The target was an SMI1/KNR4 family protein from Agromyces, possibly a single domain of it: MNDEQSRSDGVAWAVLLERPELSTRPAATDAEVIAAEVELATSFPPQLRQLYLHTDGVFDRSGLWHVIWPLGDLLERNSGSAGERGAIAFGDDGTGNPFCVHRDGTVSYWSEIDAEHTFLSPDLTSFWTAWLRDDLPPH

The starting binder was this nanobody: EVQLVESGGGLVQAGGSLRLSCVASGITISGNIMAWYRQPPGNERDWVATIFDDTTAYADSVKGRFTVSRDNAKNTLYLQMNSLEPEDTATYYCWDYTHNIWGQGTLVTVSS

Predicted complex (target, then binder):
């Protein structure tokens, strides 16, 4: 699996992220991603790992918050709460409710008030494609 | 049935040009992440080029010589290959990353 799928996901992220309309932070290093996985005591799903090897965060269109969080913020926002959501929160839409990626690679929106997930996408690259097109399902 | 069918391969002299086509049926490729890969004889498949909307990416070995494009009206992906070198000899495959569908391949042989 992993080397060929990882390379394919990496190329997908390159075309999805290296766009002039996006404001992206520089990539995280392998060491930084591994350190984050160790701190959270969980492995990142492959597409999330490849995402951070291409950028350590993406600003929302307004530039006011990160729609994809830098690893430092991801670590803070998942500290002690991964078990409650059962997924890794990686960003948000500016409302305070996070986007989450599950171990099987699916992406959801988490409602803090209702303590439940709403399905958004079958994987992260599809999620980001939909976000770029303003085409995410209602949430 | 969903298919990707490559064509346009053949024998070409070093320094020459060739255009590959990949016609999709059963799916629409507009809006998909589409790629070209190649497999040199006796080697693993290597990534060549990827396109999503108007954004393209290329392997270092082909930058400046190869151009990926598509015609959404014809549901067709293209690879324009210029300044061909013997090292470009390979079977070229079209791939729909979004749906994980591969074509059958088309052989390109570059003679010195």
């Amino acid at each position: 699996m992993n080397d060929e799928q990882s390379r394919s996901d990496g190329v997908a992220w390159a075309v999805l992220l290296e766009r002039p309309e996006l404001s992206t932070r520089p990539a995280a290093t392998d060491a930084e991603v591994i350190a984050a996985e160790v701190e959270l005591a969980t492995s990142f799903p492959p597409q999330l790992r490849q995402l951070y090897l291409h950028t350590d965060g993406v600003f929302d269109r307004s530039g006011l918050w990160h729609v994809i969080w830098p690893l430092g913020d991801l670590l803070e926002r998942n500290s002690g709460s991964a078990g409650e959501r059962g997924a890794i929160a990686f960003g948000d839409d500016g409302t305070g409710n996070p986007f989450c990626v599950h171990r099987d690679g699916t992406v959801s929106y988490w409602s803090e008030i209702d303590a439940e997930h709403t399905f958004l996408s079958p994987d992260l690259t599809s999620f980001w494609t939909a976000w770029l097109r303003d085409d995410l399902p209602p949430h | 049935e969903v298919q990707l069918v490559e064509s346009g391969g053949g024998l070409v002299q070093a320094g020459g040009s060739l255009r590959l086509s990949c016609v999709a049926s059963g799916i629409t490729i507009s809006g998909n992440i589409m790629a070209w890969y190649r497999q040199p004889p006796g080697n693993e498949r290597d990534w060549v080029a990827t396109i999503f909307d108007d954004t393209t990416a290329y392997a270092d070995s082909v930058k400046g010589r190869f151009t990926v494009s598509r015609d959404n009206a014809k549901n067709t992906l293209y690879l324009q290959m210029n300044s061909l070198e013997p090292e470009d000899t390979a079977t070229y495959y079209c791939w729909d990353y979004t749906h994980n569908i591969w074509g059958q391949g088309t052989l390109v042989t570059v003679s010195s």

The site was mostly helical. It took in the target's stretch from Glu4 to Glu18, the loop residues Arg19 and Pro20, and, further along the chain, Gln47, Thr125, Thr129, Leu132 and Arg133. We number both chains sequentially, with no antibody scheme. Every structure here was modelled, and every binding outcome was predicted rather than measured.

At the outset, the nanobody's CDR1 contacted this site through Gly31 and Ile33, CDR2 through Thr50, Phe52, Asp53 and Thr55, CDR3 through Trp95 and Tyr97, and the framework through Tyr37 and Trp47. Each variant was built from the best design so far, which we call the reference, and compared with it.

## Variant 1: I33T

There was reason to expect that I33T would make binding much weaker. In the reference, Ile33 of CDR1 packed against the target's Ala12 and Leu16, and with threonine the complex could no longer be modelled with confidence. Threonine keeps the branched shape but is shorter and carries a hydroxyl, probably a poor trade on a nonpolar patch. The starting design remained the reference.

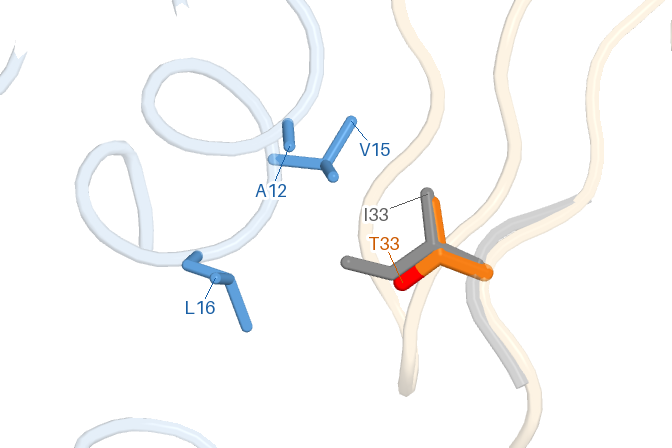
I33T laid onto the reference pose near the target's Ala12, Val15 and Leu16, with the old side chain gray, the new one orange and target residues blue. In every panel, a dashed line is a polar contact in that particular model; only those that persist from model to model count as bonds in the text.

## Variant 2: F52W/Y97W

The predicted consequence of F52W/Y97W was greatly weakened binding. Phe52 of CDR2 had rested on the target's Val15, Leu16, Thr129, Leu132 and Arg133. Tyr97 of CDR3 had packed on the target's Ser8, Asp9, Ala12 and Thr125 and hydrogen-bonded to Asp9, Gln47 and Thr125. Tryptophan adds bulk at both places and lacks tyrosine's hydroxyl. No reliable pose emerged, and either substitution could have been responsible.

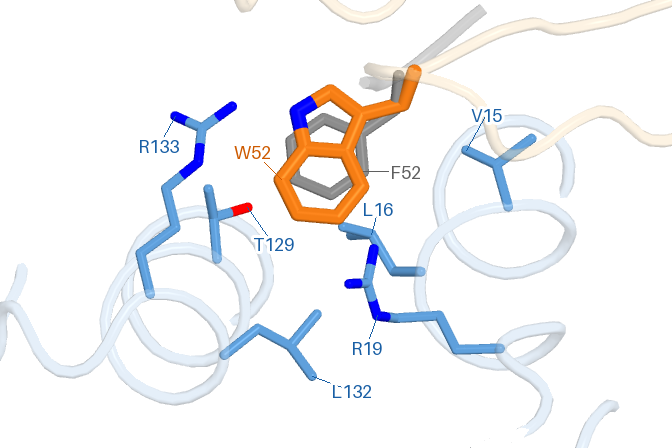
F52W beside the target's Val15, Leu16, Thr129, Leu132 and Arg133.

## Variant 3: Y97N

Versus the reference, Y97N was predicted to bind far worse. The pose was uncertain, so we can reason only from what tyrosine had done. Asparagine can form hydrogen bonds, but it is probably too short to reach the target's Asp9, Gln47 and Thr125 together, and it has no ring to lay against Ser8 and Ala12.

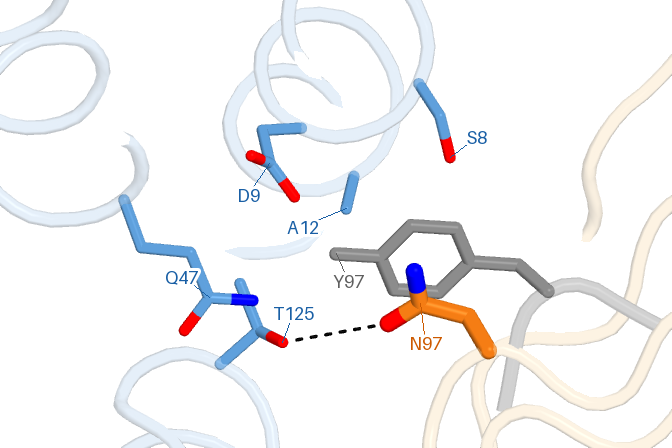
Y97N among the target's Ser8, Asp9, Ala12, Gln47 and Thr125.

## Variant 4: A57S/Y97L

With A57S/Y97L, the predicted affinity fell steeply, and no dependable pose was found. Ala57 of CDR2 had only grazed the target's Val15. Leucine at binder position 97 offered a nonpolar surface but none of tyrosine's hydrogen bonding. That makes Y97L the likelier cause, although the two substitutions were not separated.

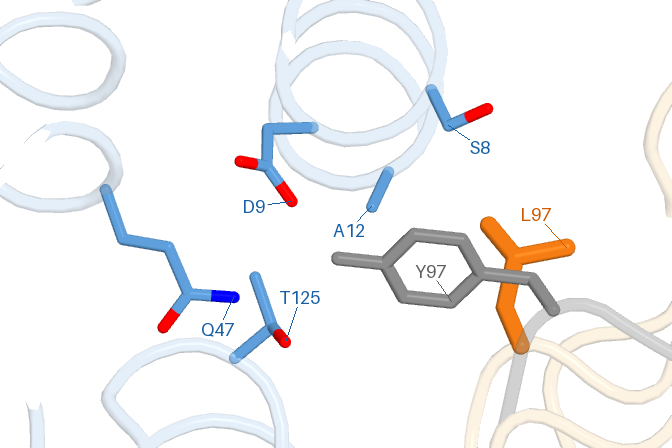
Y97L with the target's Ser8, Asp9, Ala12, Gln47 and Thr125.

## Variant 5: D53A/Y97H

We had reason to expect much weaker binding from D53A/Y97H. Asp53 of CDR2 had formed salt bridges with the target's Arg19 and Arg133, which alanine cannot do. Histidine kept an aromatic, polar ring at binder position 97, but with less reach than tyrosine. The binder could not be placed confidently, and we cannot divide the loss between the two changes.

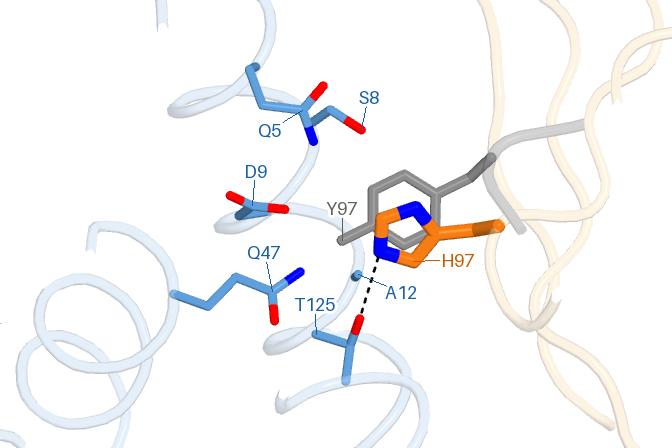
Y97H near the target's Ser8, Asp9, Gln47 and Thr125.

## Variant 6: T50L

The computed consequence of T50L was weakened binding. Thr50 of CDR2 had packed on the target's Val11 and Val15, so a hydrophobic replacement might seem a natural match. Leucine is longer than threonine, however, and may have crowded that space. The model was too uncertain to confirm this.

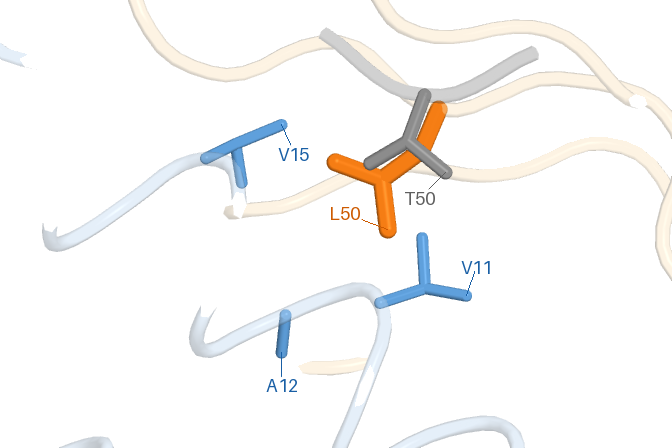
T50L facing the target's Val11, Ala12 and Val15.

## Variant 7: I33L

Against the reference, I33L was expected to bind far worse, and it yielded no trustworthy pose. Leucine matches isoleucine in size and nonpolar character but branches one carbon further out. Taken with the threonine result, this suggests that the target's Ala12 and Leu16 called for isoleucine's shape as well as its hydrophobicity.

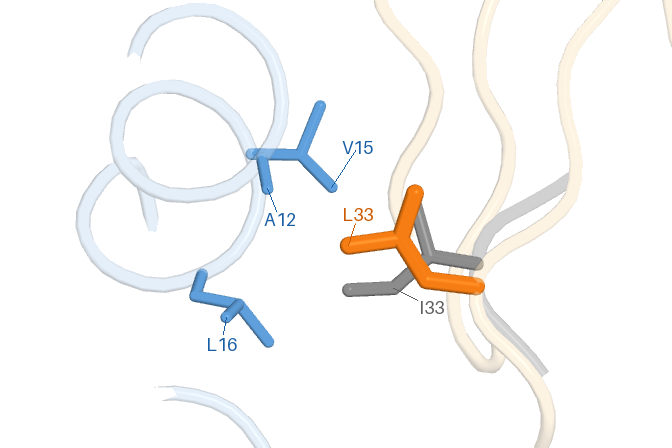
I33L next to the target's Ala12, Val15 and Leu16.

## Variant 8: T50V/F52Y

With T50V/F52Y, the modelled affinity fell. Valine replaced the hydroxyl of the binder's Thr50 with a methyl group, facing the target's Val11 and Val15. Tyrosine added a hydroxyl to the ring at position 52, which may have been hard to accommodate near the target's Leu16 and Leu132. The pose was unresolved, and neither change could be blamed individually.

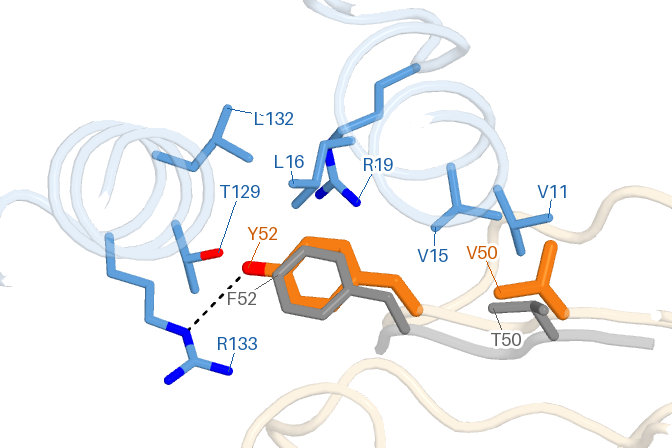
T50V/F52Y with the target's Val11, Val15, Leu16, Leu132 and Arg133.

## Variant 9: Y97V

There were grounds to expect that Y97V would weaken binding greatly. Small and nonpolar, valine could hardly span the target surface that Tyr97 had covered, and its side chain could not hydrogen-bond to the target's Asp9, Gln47 or Thr125. The modelling settled on no convincing arrangement.

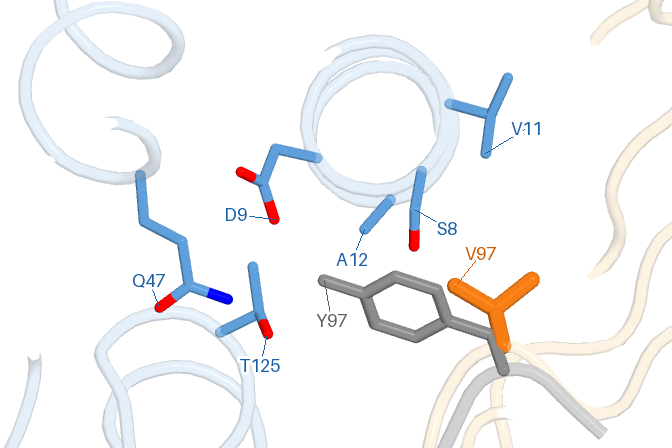
Y97V amid the target's Ser8, Asp9, Ala12, Gln47 and Thr125.

## Variant 10: F52Q

The predicted result of F52Q was a large loss of binding, with the binder's placement left in doubt. The phenyl ring had bridged two parts of the target, Val15 and Leu16 on one side and Thr129, Leu132 and Arg133 on the other. A flexible, polar glutamine was presumably a poor substitute on this largely nonpolar surface.

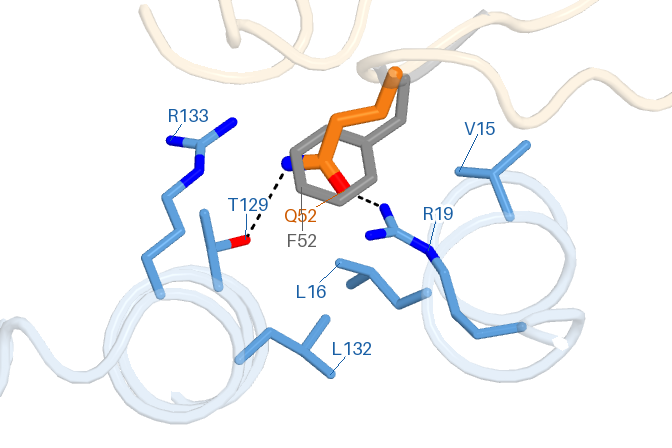
F52Q between the target's Val15, Leu16, Thr129, Leu132 and Arg133.

## Variant 11: G31S

Versus the reference, G31S was predicted to bind about equally well. Gly31 of CDR1 hydrogen-bonded to the target's Arg133 through its backbone, and serine did the same. Since that bond needs no side chain, a small addition apparently made little difference. The substitution was not carried forward.

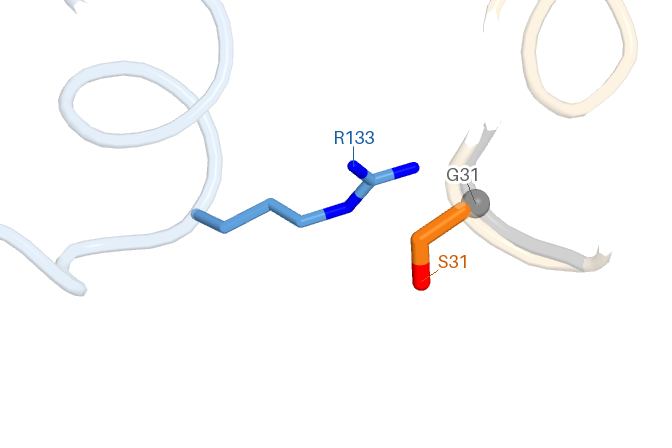
G31S beside the target's Arg133.

## Variant 12: F52G

With F52G, the computed affinity dropped sharply, and no credible pose remained. Glycine removed the side chain that had covered the target's Val15, Leu16 and Leu132, and may also have loosened CDR2. Together with the glutamine result, this pointed to the phenyl ring as an anchor of the interface.

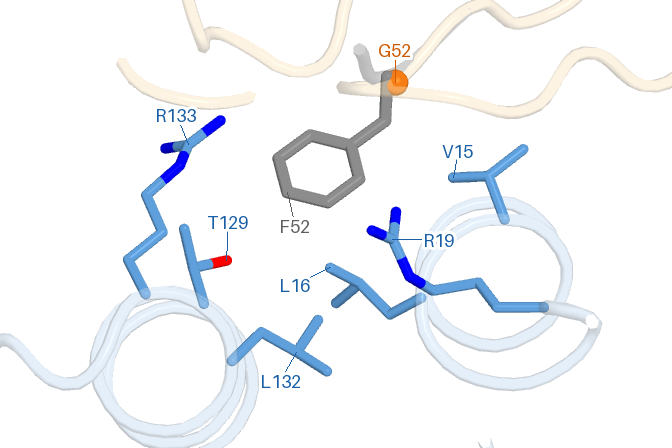
F52G laid onto the reference pose near the target's Val15, Leu16, Thr129, Leu132 and Arg133.

## Variant 13: I33W/F52S

There was reason to expect far weaker binding with I33W/F52S. The binder's Ile33 and Phe52 had both touched the target's Leu16, and this variant enlarged one while shrinking the other. Tryptophan apparently did not make up for the lost ring, though without a reliable pose we cannot tell how much each change cost.

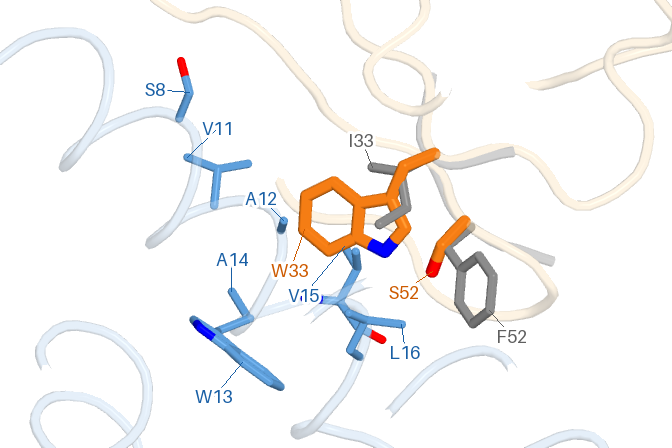
I33W/F52S laid onto the reference pose along the target's Val11, Ala12, Val15 and Leu16.

## Variant 14: W95F

The predicted consequence of W95F was strengthened binding. Trp95 of CDR3 had packed on the target's Ser8, whereas phenylalanine only brushed it. Elsewhere, the binder's Arg45 gained a salt bridge to the target's Glu4, and its Tyr37 lost a hydrogen bond to Ser8. The local contact does not explain the gain, but the smaller ring may have let the framework settle differently against the helix. This variant became the reference.

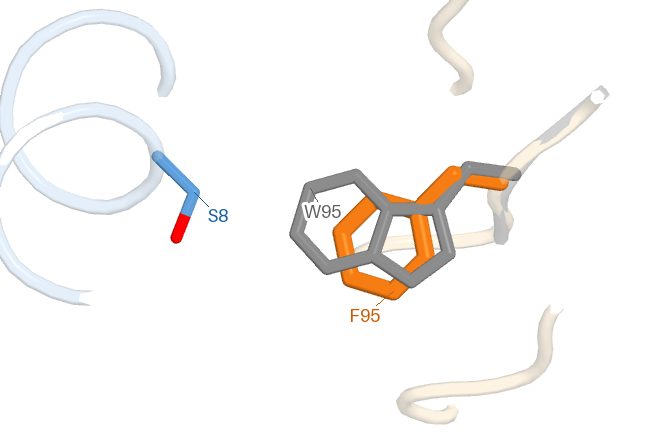
W95F next to the target's Ser8.

## Variant 15: N32D/T50P

Compared with the new reference, N32D/T50P was predicted to bind better. Position 32 in CDR1 made no steady target contact as either asparagine or aspartate. Pro50 packed on the target's Val11 and Val15, as threonine had, and the binder's Tyr37 regained its hydrogen bond to the target's Ser8.

Proline is compact and nonpolar, so it may have fitted where leucine did not, and it may have stiffened the backbone. Still, Asp32 could have helped indirectly, so the credit belongs to the pair. Both were carried forward.

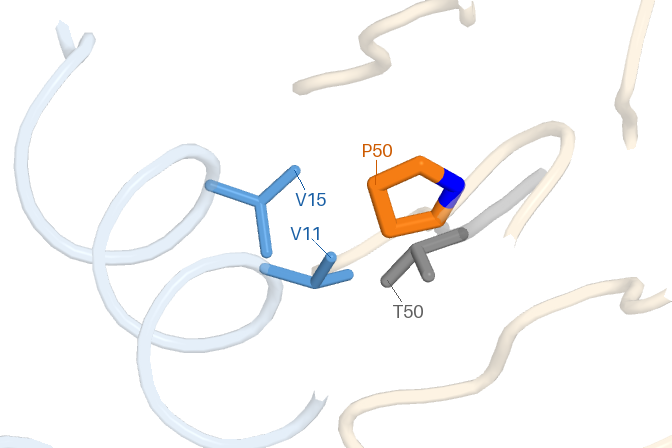
T50P facing the target's Val11 and Val15.

## Variant 16: T56D

With T56D, the expected affinity fell. Threonine and aspartate at this CDR2 position both made only glancing contact with the target's Val15. The losses lay elsewhere: the binder's Thr55 no longer packed on the target's Glu18, nor its Trp102 on Glu4. A new negative charge may have pushed the loop away from Glu18. The reference was unchanged.

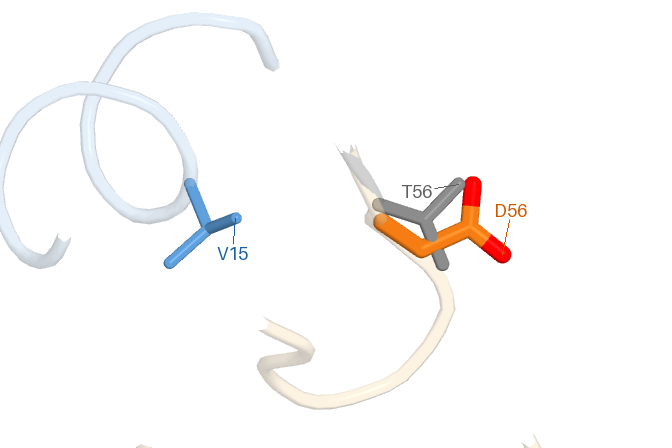
T56D near the target's Val15.

## Variant 17: F95W/Y97L

We had reason to expect that F95W/Y97L would make binding much weaker. The restored Trp95 packed on the target's Ser8 again, but Leu97 kept only the contact with the target's Ala12. Tyrosine's packing on Ser8, Asp9 and Thr125 was gone, as were all its hydrogen bonds, and the binder's Trp102 lost contact with the target's Glu4.

Here we could see what replacing Tyr97 removed, and that was probably the main cost, although undoing W95F may have added to it. Neither substitution was kept.

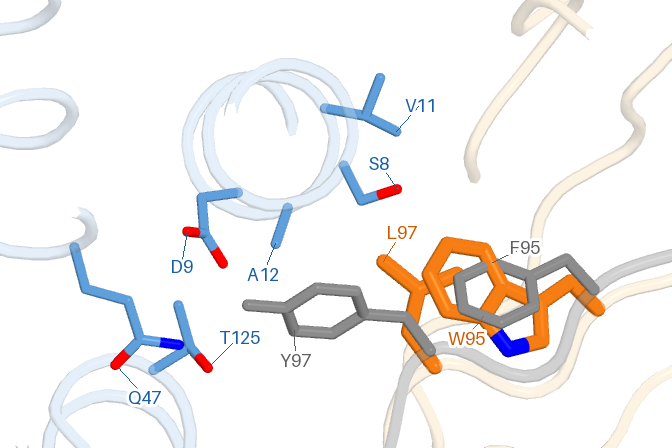
F95W/Y97L with the target's Ser8, Asp9, Ala12, Gln47 and Thr125.

## Variant 18: T55L

The modelled consequence of T55L was strengthened binding. Thr55 of CDR2 had packed on the target's Val15 and Glu18, while leucine packed on Glu18 and Arg19. Those residues are charged at their tips, but their carbon stems offer nonpolar surface that a longer side chain could plausibly cover.

The binder's Ile33 also gained contact with the target's Thr129. In exchange, the binder lost the hydrogen bond from Tyr37 to the target's Ser8, a backbone hydrogen bond between Arg45 and the target's Arg7, and the packing of Phe52 on the target's Arg19. T55L was carried forward.

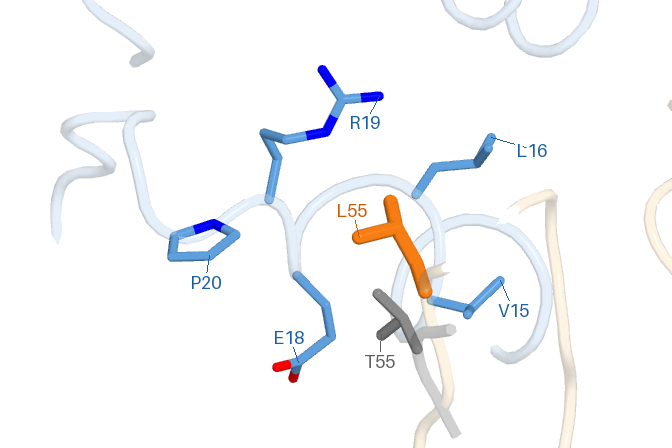
T55L beside the target's Val15, Glu18 and Arg19.

## What this target wants

The best design carried N32D/T50P/T55L/W95F. It had a confidently modelled interface and was predicted to bind far better than the start.

Its sequence was: EVQLVESGGGLVQAGGSLRLSCVASGITISGDIMAWYRQPPGNERDWVAPIFDDLTAYADSVKGRFTVSRDNAKNTLYLQMNSLEPEDTATYYCFDYTHNIWGQGTLVTVSS

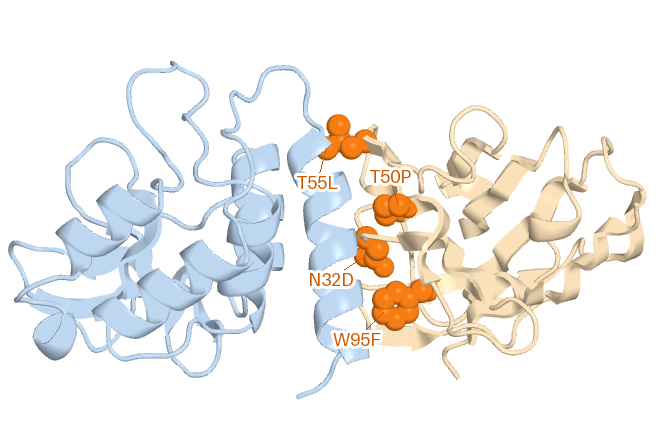
The whole final complex, with the target pale blue, the binder pale orange and the side chains that differ from the start as orange spheres.

The predictions favored keeping three binder residues as anchors. Ile33 fitted its branched, nonpolar side chain against the target's Ala12, Leu16 and Thr129. Phe52 laid a plain aromatic ring on the target's Leu16, Thr129, Leu132 and Arg133. Tyr97 combined ring packing with hydrogen bonds to the target's Asp9, Gln47 and Thr125. Every variant that altered one of these was predicted to bind worse, even with a replacement as close as I33L.

Around them, the binder's Trp47 covered the target's Val11, and the backbone of position 31, which tolerated serine, bonded to the target's Arg133. Salt bridges joined the binder's Glu44, Arg45 and Asp53 to the target's Arg7, Glu4 and Arg133, respectively, though their individual worth was not tested.

The predicted gains came from nearby binder positions: phenylalanine rather than tryptophan at 95, leucine at 55 against the stems of the target's Glu18 and Arg19, and a compact proline at 50, tried only together with Asp32. The models argued against leucine at 50, aspartate at 56 and, above all, changing the size, shape or polarity of the three anchors.